Editing a nanobody against a Moumouvirus ankyrin repeat-containing protein

Target, the Moumouvirus ankyrin repeat-containing protein: MINEYEFKKYLVDAIRIDNINSAIELIKKHKYYNVALDTSIKENYIMLVKYLIINKYCSIDDAIIISLENLQMEIFSYLKKFVTDLKPLLNVVILNNNADSIIQIMEKIQDPYNFFY

Starting nanobody, numbered sequentially along the chain: QVQLVESGGGLVQPGGSLRLSCAASGFTFSNYVMNWYRQVPGQGLEWVTSISTEGNSIYADSVKGRFTVSRDNPKSTVSLQMNSLKPEDTGVYYCMAENLSREGDEHWGQGTQVTVSS

This is the structural model for those sequences.
């Protein structure tokens, strides 16, 4: 049995060699779903985010918030198809982040085709 | 050669039911997430539902409670049971197979027309 720190380390290793099958086996065995979601979004690994969401292991709302807070706009664009009203989630982001972060997030939402990312 | 063939579309009155089927060949069906999308007249392509390789399903809010997706891995088919149909459900329905182990490994059917009209 491994702890969350060891799990995250092994998961990052699997992600960085693009071995989703190893990542999924780690998740199935240890079931640290929230750590897996946060790690997958921070590493910009959309295929594992899809796995976690489609299998209902993680909150769609949490995934949207994490993706916005980490400026992962491809992942955010994918996730927003699952919600009808984004406004409550944007309000959570606004309440929990500083002004500079909010400005960056809102600029990215308004310009989804930013070529430098 | 990969093929996805949808069937079961047609004309139905509001409140009616249809069952769509998508028959797959040319790939290992059990490794693919199966999706239904629809093209609604005057709108873009809209995601309807997905069913994972593990059999878990998620639905768009507009169809939740009315539509049920299922898969039969031995027969390489995915089905969409559509109940309580509304005129807003009119469109061309596509199945799409997506391999999460390989980005860009996705396959689309040619679509089947569903028309809900009073």

All structures and outcomes here are model predictions, not experimental measurements.

1. The first trial combined E54M and E98Q. In the binder's CDR2, Glu54 had formed a salt bridge with target Lys28 and hydrogen bonds with Tyr51 and Tyr57; in CDR3, Glu98 had paired with target Lys50. Predicted binding was much weaker. No reliable pose emerged, perhaps because neither neutral replacement could balance a lysine's charge.

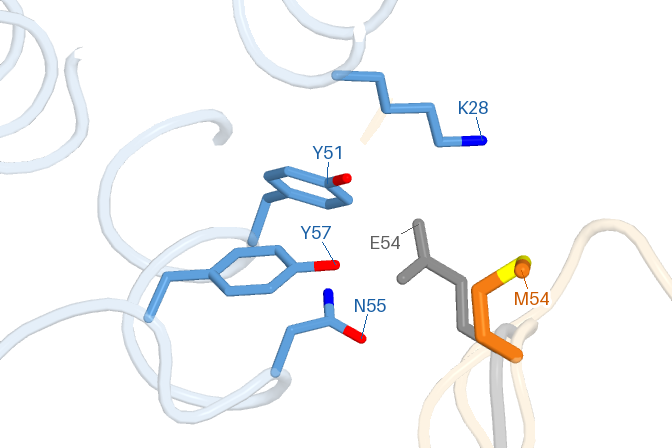
E54M (old side chain gray, new orange) with target Lys28, Tyr51 and Tyr57 (blue). Dashes in these pictures mark polar contacts in a single prediction; a bond that most other predictions lack is treated as absent in the text.

2. V33P altered a CDR1 valine resting on target Ile54, while L100R and S101Y replaced a CDR3 leucine lying against target Met47, Lys50 and Tyr51 and a serine hydrogen-bonded to Asn21. By the model, the variant was far less likely to bind. Its placement was uncertain; proline may have strained the loop, or arginine may have been repelled by Lys50.

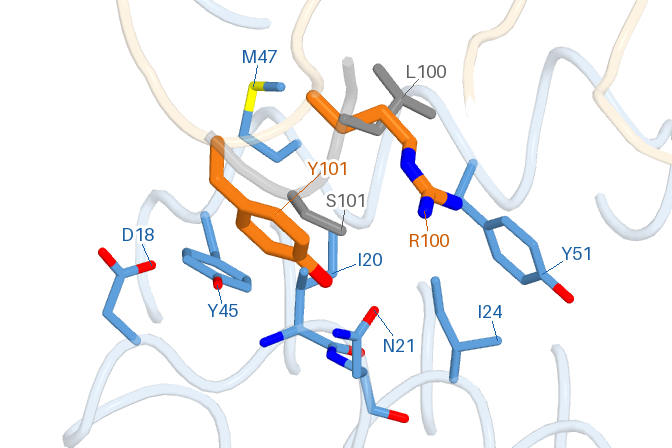
L100R and S101Y with target Ile20, Asn21, Met47 and Tyr51.

3. S52R and S57A changed CDR2 serines that had hydrogen-bonded to target Asn55 and grazed Lys56, respectively. Predicted affinity decreased. The binder docked differently, with Arg52 reaching target Asp18 and Met47 and Ala57 brushing Asn21. The new salt bridge apparently did not compensate for leaving the original arrangement.

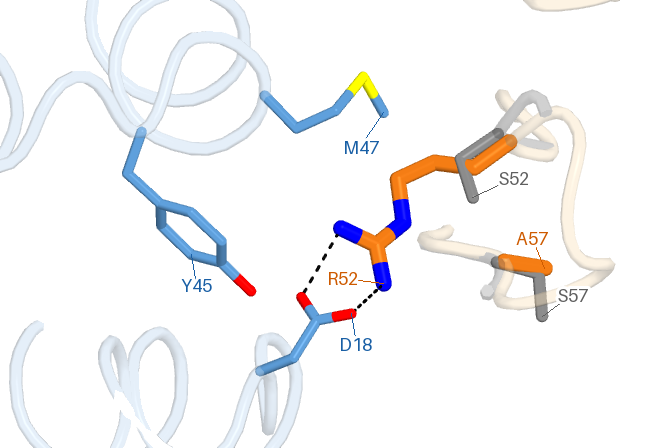
S52R and S57A with target Asp18, Tyr45 and Met47.

4. E54D shortened the acid facing target Lys28, N56D charged an asparagine hydrogen-bonded to target Asn55, and G104N replaced a CDR3 glycine with no steady contact. Together they were expected to hurt greatly. The model could not place this binder confidently. Aspartate kept the charge at position 54 but may have lacked the reach.

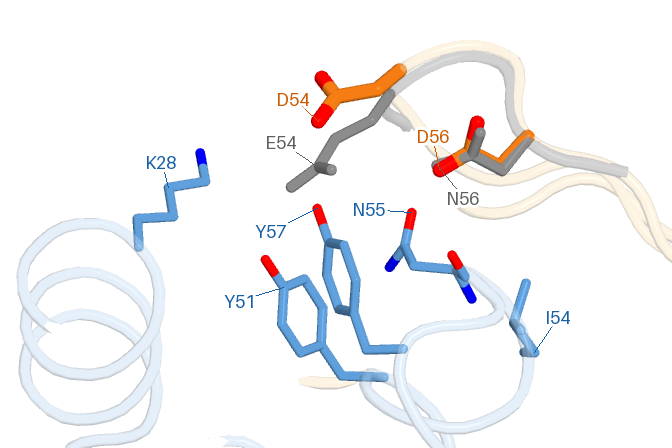
E54D and N56D with target Lys28, Tyr51, Asn55 and Tyr57.

5. S52L and S101D replaced the serines hydrogen-bonded to target Asn55 and Asn21. The result was expected to be a much weaker binder, and it had no dependable pose. Leucine's side chain cannot hydrogen-bond, and aspartate may have been poorly suited to the neighborhood of target Ile20.

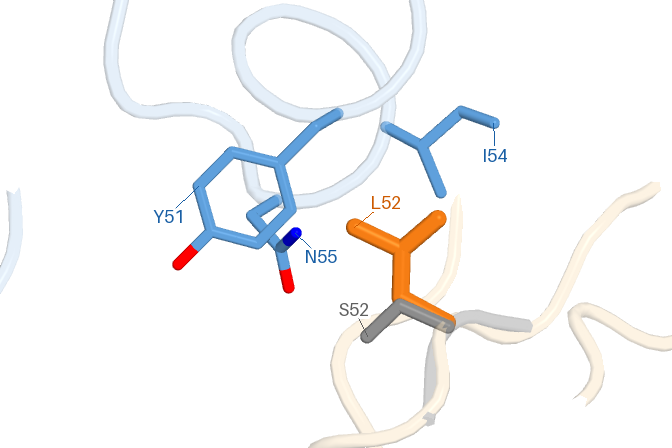
S52L with target Tyr51, Ile54 and Asn55.

6. E54M, N56R and I58T all fell in CDR2, where Glu54 had engaged target Lys28, Asn56 had met Asn55, and Ile58 had nestled against Ile54, Lys56 and Phe82. Predicted affinity decreased sharply, and no convincing complex formed. Losing an acid and adding a base near target lysines could explain this, as could reduced hydrophobic contact.

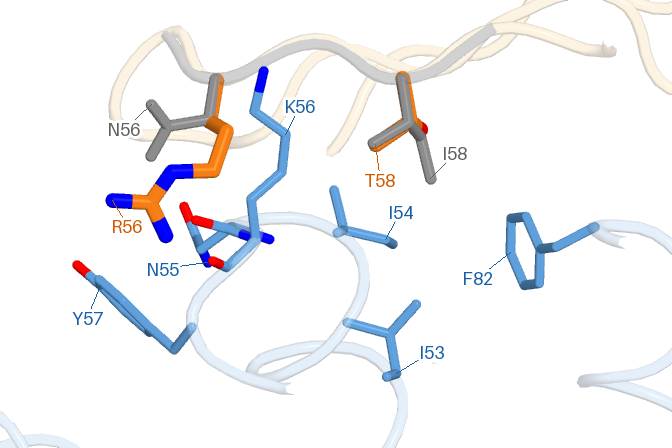
I58T and N56R with target Ile54, Asn55, Lys56 and Phe82.

7. L100Q made the leucine on target Met47, Lys50 and Tyr51 polar, and E103V removed a CDR3 negative charge close to target Glu74. Predicted binding was far weaker. In a different pose, Gln100 only grazed Glu74 and Val103 leaned on target Ser77. Any relief of repulsion seemingly counted for less than the lost fit.

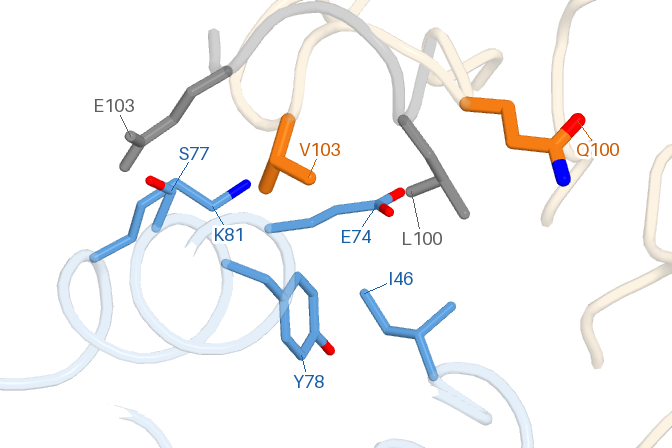
L100Q and E103V with target Ile46, Glu74 and Ser77.

8. I58L, L100V and S101F changed the isoleucine on target Ile54, Lys56 and Phe82, the leucine on Met47, Lys50 and Tyr51, and the serine bonded to Asn21. Predicted affinity increased, and this became the parent sequence. Leu58 added target Ile53 to its contacts, Phe101 lay against Ile20 and Asn21, and binder Ser52 gained contact with Ile54, while Val100 only skimmed Ile20, Ile24 and Met47. Broader hydrophobic coverage was a plausible cause, though no single edit could be credited.

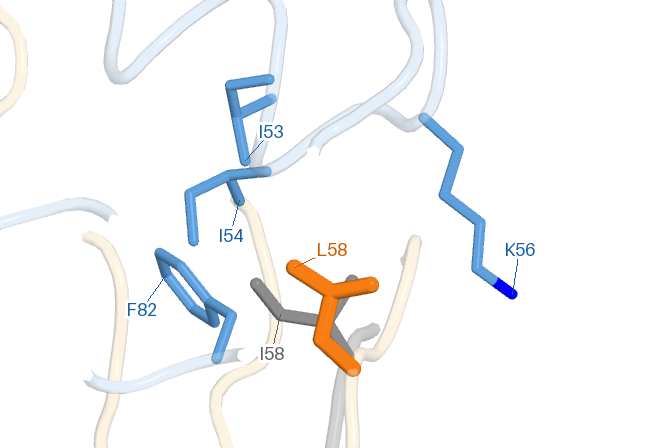
I58L with target Ile53, Ile54, Lys56 and Phe82.

9. V33A and S50D altered the valine resting on target Ile54 and a CDR2 serine just touching it; F101W enlarged the ring on target Ile20 and Asn21. These edits were expected to hurt badly. No pose could be trusted. Less packing and a new charge beside Ile54 were possible causes, as was tryptophan's bulk.

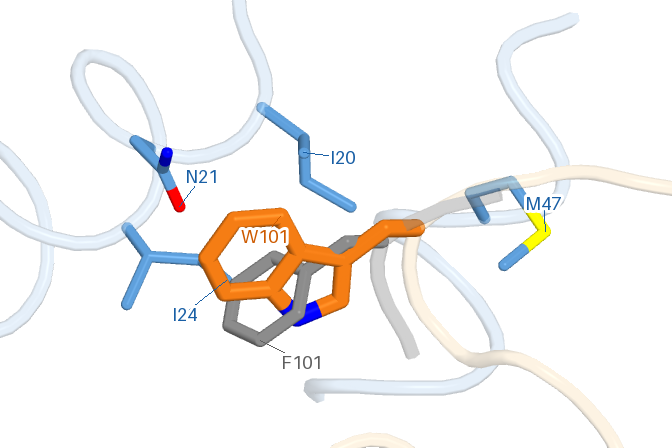
F101W with target Ile20, Asn21 and Ile24.

10. V33A, E98D and V100G trimmed side chains that had met target Ile54, paired with Lys50 and lightly touched Met47, respectively. The model rated binding much less likely and settled on no clear pose. The shorter side chains may have missed their partners, and glycine may have loosened CDR3.

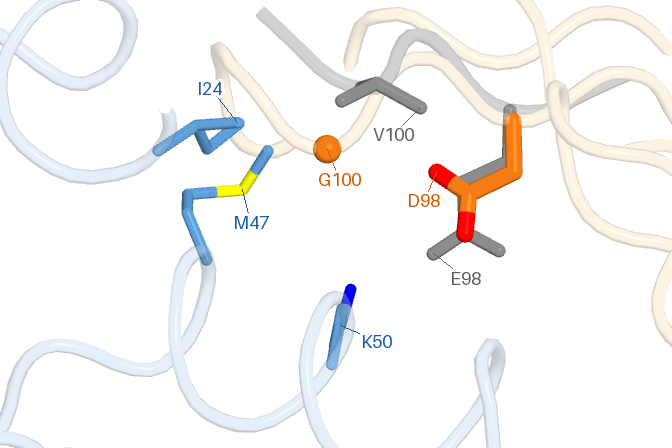
V100G and E98D with target Ile24, Met47 and Lys50.

11. S50G, E98D and F101T shrank the serine near target Ile54, the acid paired with Lys50 and the ring on Ile20 and Asn21. A far weaker binder was expected. Its placement was unresolved, possibly because aspartate reached Lys50 poorly or threonine covered too little of Ile20.

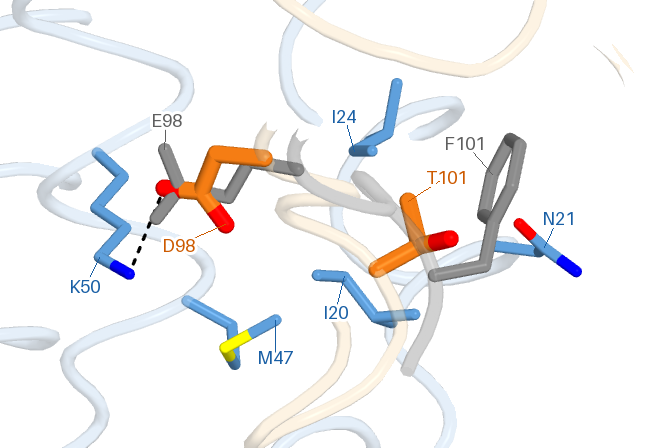
F101T and E98D with target Ile20, Asn21 and Lys50.

12. F101R replaced the ring on target Ile20 and Asn21, and E103S replaced the glutamate lying on Met47 near Glu74. Predicted affinity fell steeply. Arg101 hydrogen-bonded to Asn21 and rested on Ile24, while Ser103 kept the Met47 contact. Trading aromatic packing on Ile20 for a charged group may have outweighed the removal of repulsion.

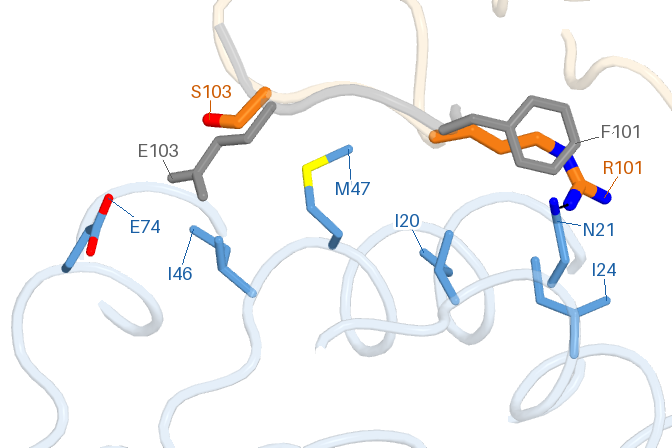
F101R and E103S with target Ile20, Asn21, Ile24, Met47 and Glu74.

13. E54Y replaced the acid bonded to target Lys28, Tyr51 and Tyr57, and L58Q replaced the leucine against Ile53, Ile54, Lys56 and Phe82. Predicted binding was much weaker, with no credible pose. Tyrosine could not supply the salt bridge, and glutamine probably suited the largely nonpolar patch poorly.

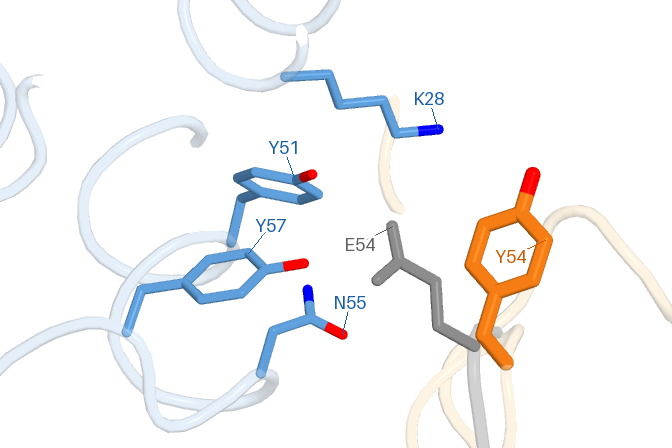
E54Y with target Lys28, Tyr51 and Tyr57.

14. S50T, F101L and E103F changed the serine grazing target Ile54, the ring on Ile20 and Asn21, and the acid on Met47. The combination was expected to hurt severely. Thr50, Leu101 and Phe103 packed against Ile54, Ile20 and Met47, respectively, but binder Ser52 lost Ile54 and Glu54 lost its bonds to Lys28 and Tyr51. Local packing apparently came at the expense of contacts elsewhere.

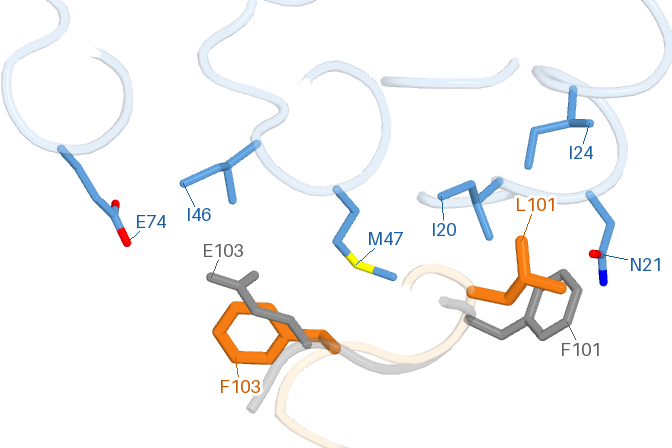
F101L and E103F with target Ile20, Asn21, Met47 and Glu74.

15. E98N neutralized the partner of target Lys50, and R102T replaced a CDR3 arginine that only brushed Met47. By the model, binding became far less likely. No firm pose was found; the missing salt bridge was a likely reason, although Arg102 could also have mattered.

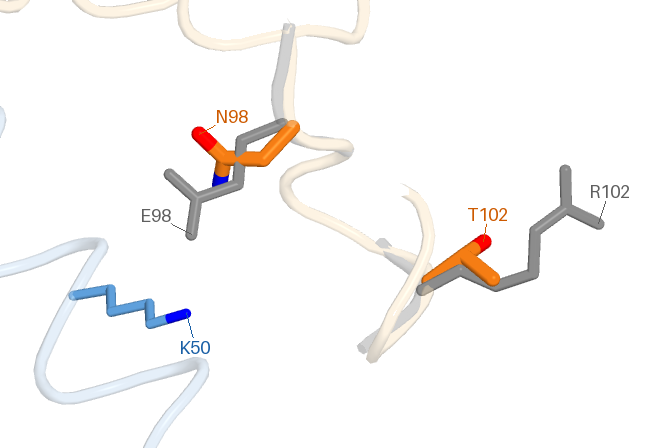
E98N and R102T with target Lys50.

16. S57N changed a serine whose backbone hydrogen-bonded to target Lys56, and V100A shortened the valine skimming Ile20, Ile24 and Met47. Predicted binding was stronger, making this the new parent sequence. Asn57 kept the backbone bond, Ala100 just touched Met47, and binder Phe101 now lay on Ile20 and Ile24, having left Asn21. Alanine may have let the ring settle, but the contacts did not clearly explain the gain.

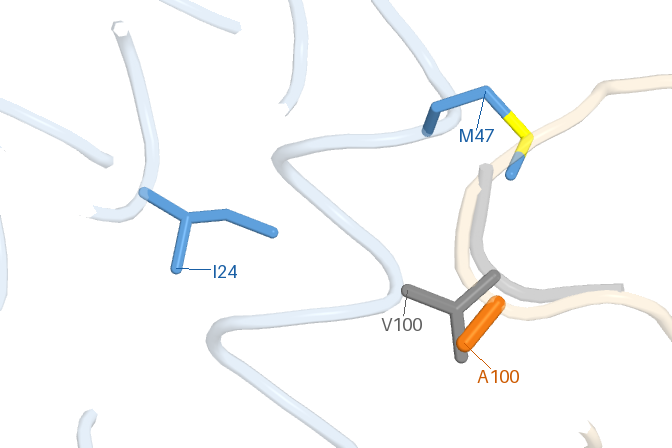
V100A with target Ile24 and Met47.

17. A100L enlarged the alanine near target Met47, and F101R replaced the ring on Ile20 and Ile24. This was expected to be a much weaker binder. The pose shifted: Leu100 met target Ile46, Arg101 grazed Glu74 and Tyr113, and the binder's bonds to Lys28 and Asn55 disappeared. Since leucine had been accommodated in the starting design, losing the ring seemed the likelier cause.

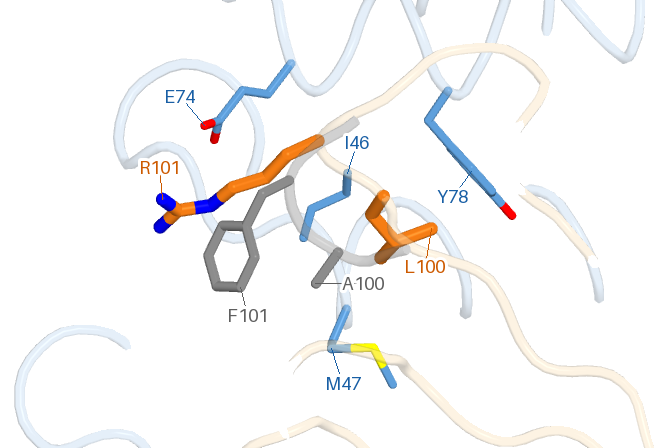
F101R and A100L with target Ile46, Met47 and Glu74.

18. L58F and F101H replaced the leucine against target Ile53, Ile54, Lys56 and Phe82 and the ring on Ile20 and Ile24. Predicted affinity decreased greatly, and the docking was indeterminate. Phenylalanine may have crowded its site, or histidine may have been too polar for the two isoleucines.

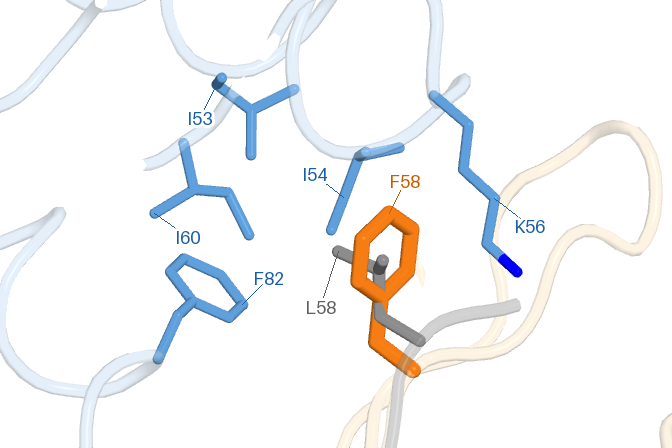
L58F with target Ile53, Ile54, Lys56 and Phe82.

19. L58V shortened the leucine on target Ile53, Ile54, Lys56 and Phe82, and R102S replaced the arginine brushing Met47. The pair was expected to hurt. Ser102 still brushed Met47, but Val58 no longer packed against Ile53 or Phe82, and binder Val33 lost Ile54. Valine was probably too short to span the patch.

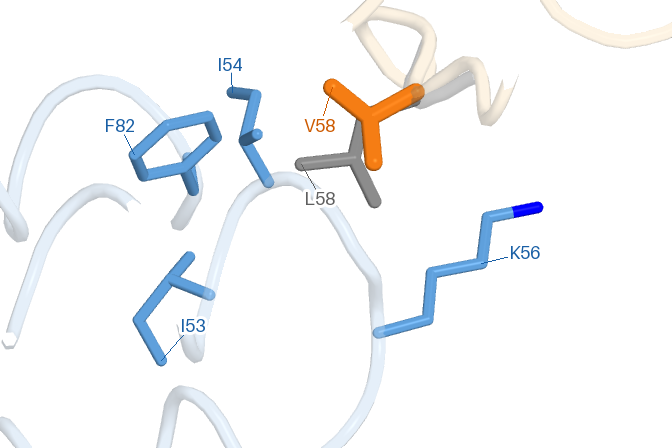
L58V with target Ile53, Ile54, Lys56 and Phe82.

The best design came from trial 16. It carried S57N, I58L, L100A and S101F, had a confidently modelled interface, and was predicted to bind far more strongly than the starting nanobody.

Final sequence: QVQLVESGGGLVQPGGSLRLSCAASGFTFSNYVMNWYRQVPGQGLEWVTSISTEGNNLYADSVKGRFTVSRDNPKSTVSLQMNSLKPEDTGVYYCMAENAFREGDEHWGQGTQVTVSS

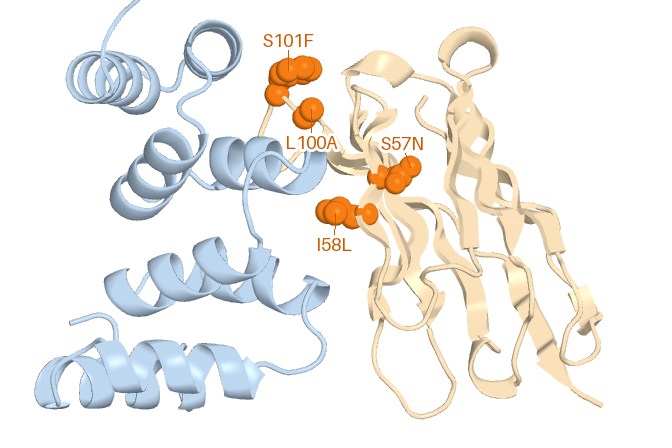
The final complex, with the target pale blue, the binder pale orange and side chains differing from the start as orange spheres.

The predictions favor two hydrophobic anchors, though no edit was tried alone. Binder Leu58 covers target Ile53, Ile54 and Phe82, with Val33 and Ser50 also on Ile54, and binder Phe101 covers Ile20 and Ile24, next to a small Ala100. They also favor glutamates at binder positions 54 and 98, long enough to reach target Lys28 and Lys50, and neutral polar Ser52 and Asn56 facing target Asn55. Binder residue 57 meets target Lys56 through its backbone, and the unedited framework residues Tyr37, Trp47 and Asp61 engage target Lys81, Phe82 and Thr84.

The predictions argue against shortening or neutralizing those glutamates, adding bulk at position 52, or making either anchor polar or a different size. Even the apparent repulsion between binder Glu103 and target Glu74 offered no easy gain: every variant that replaced Glu103 was predicted to bind much more weakly.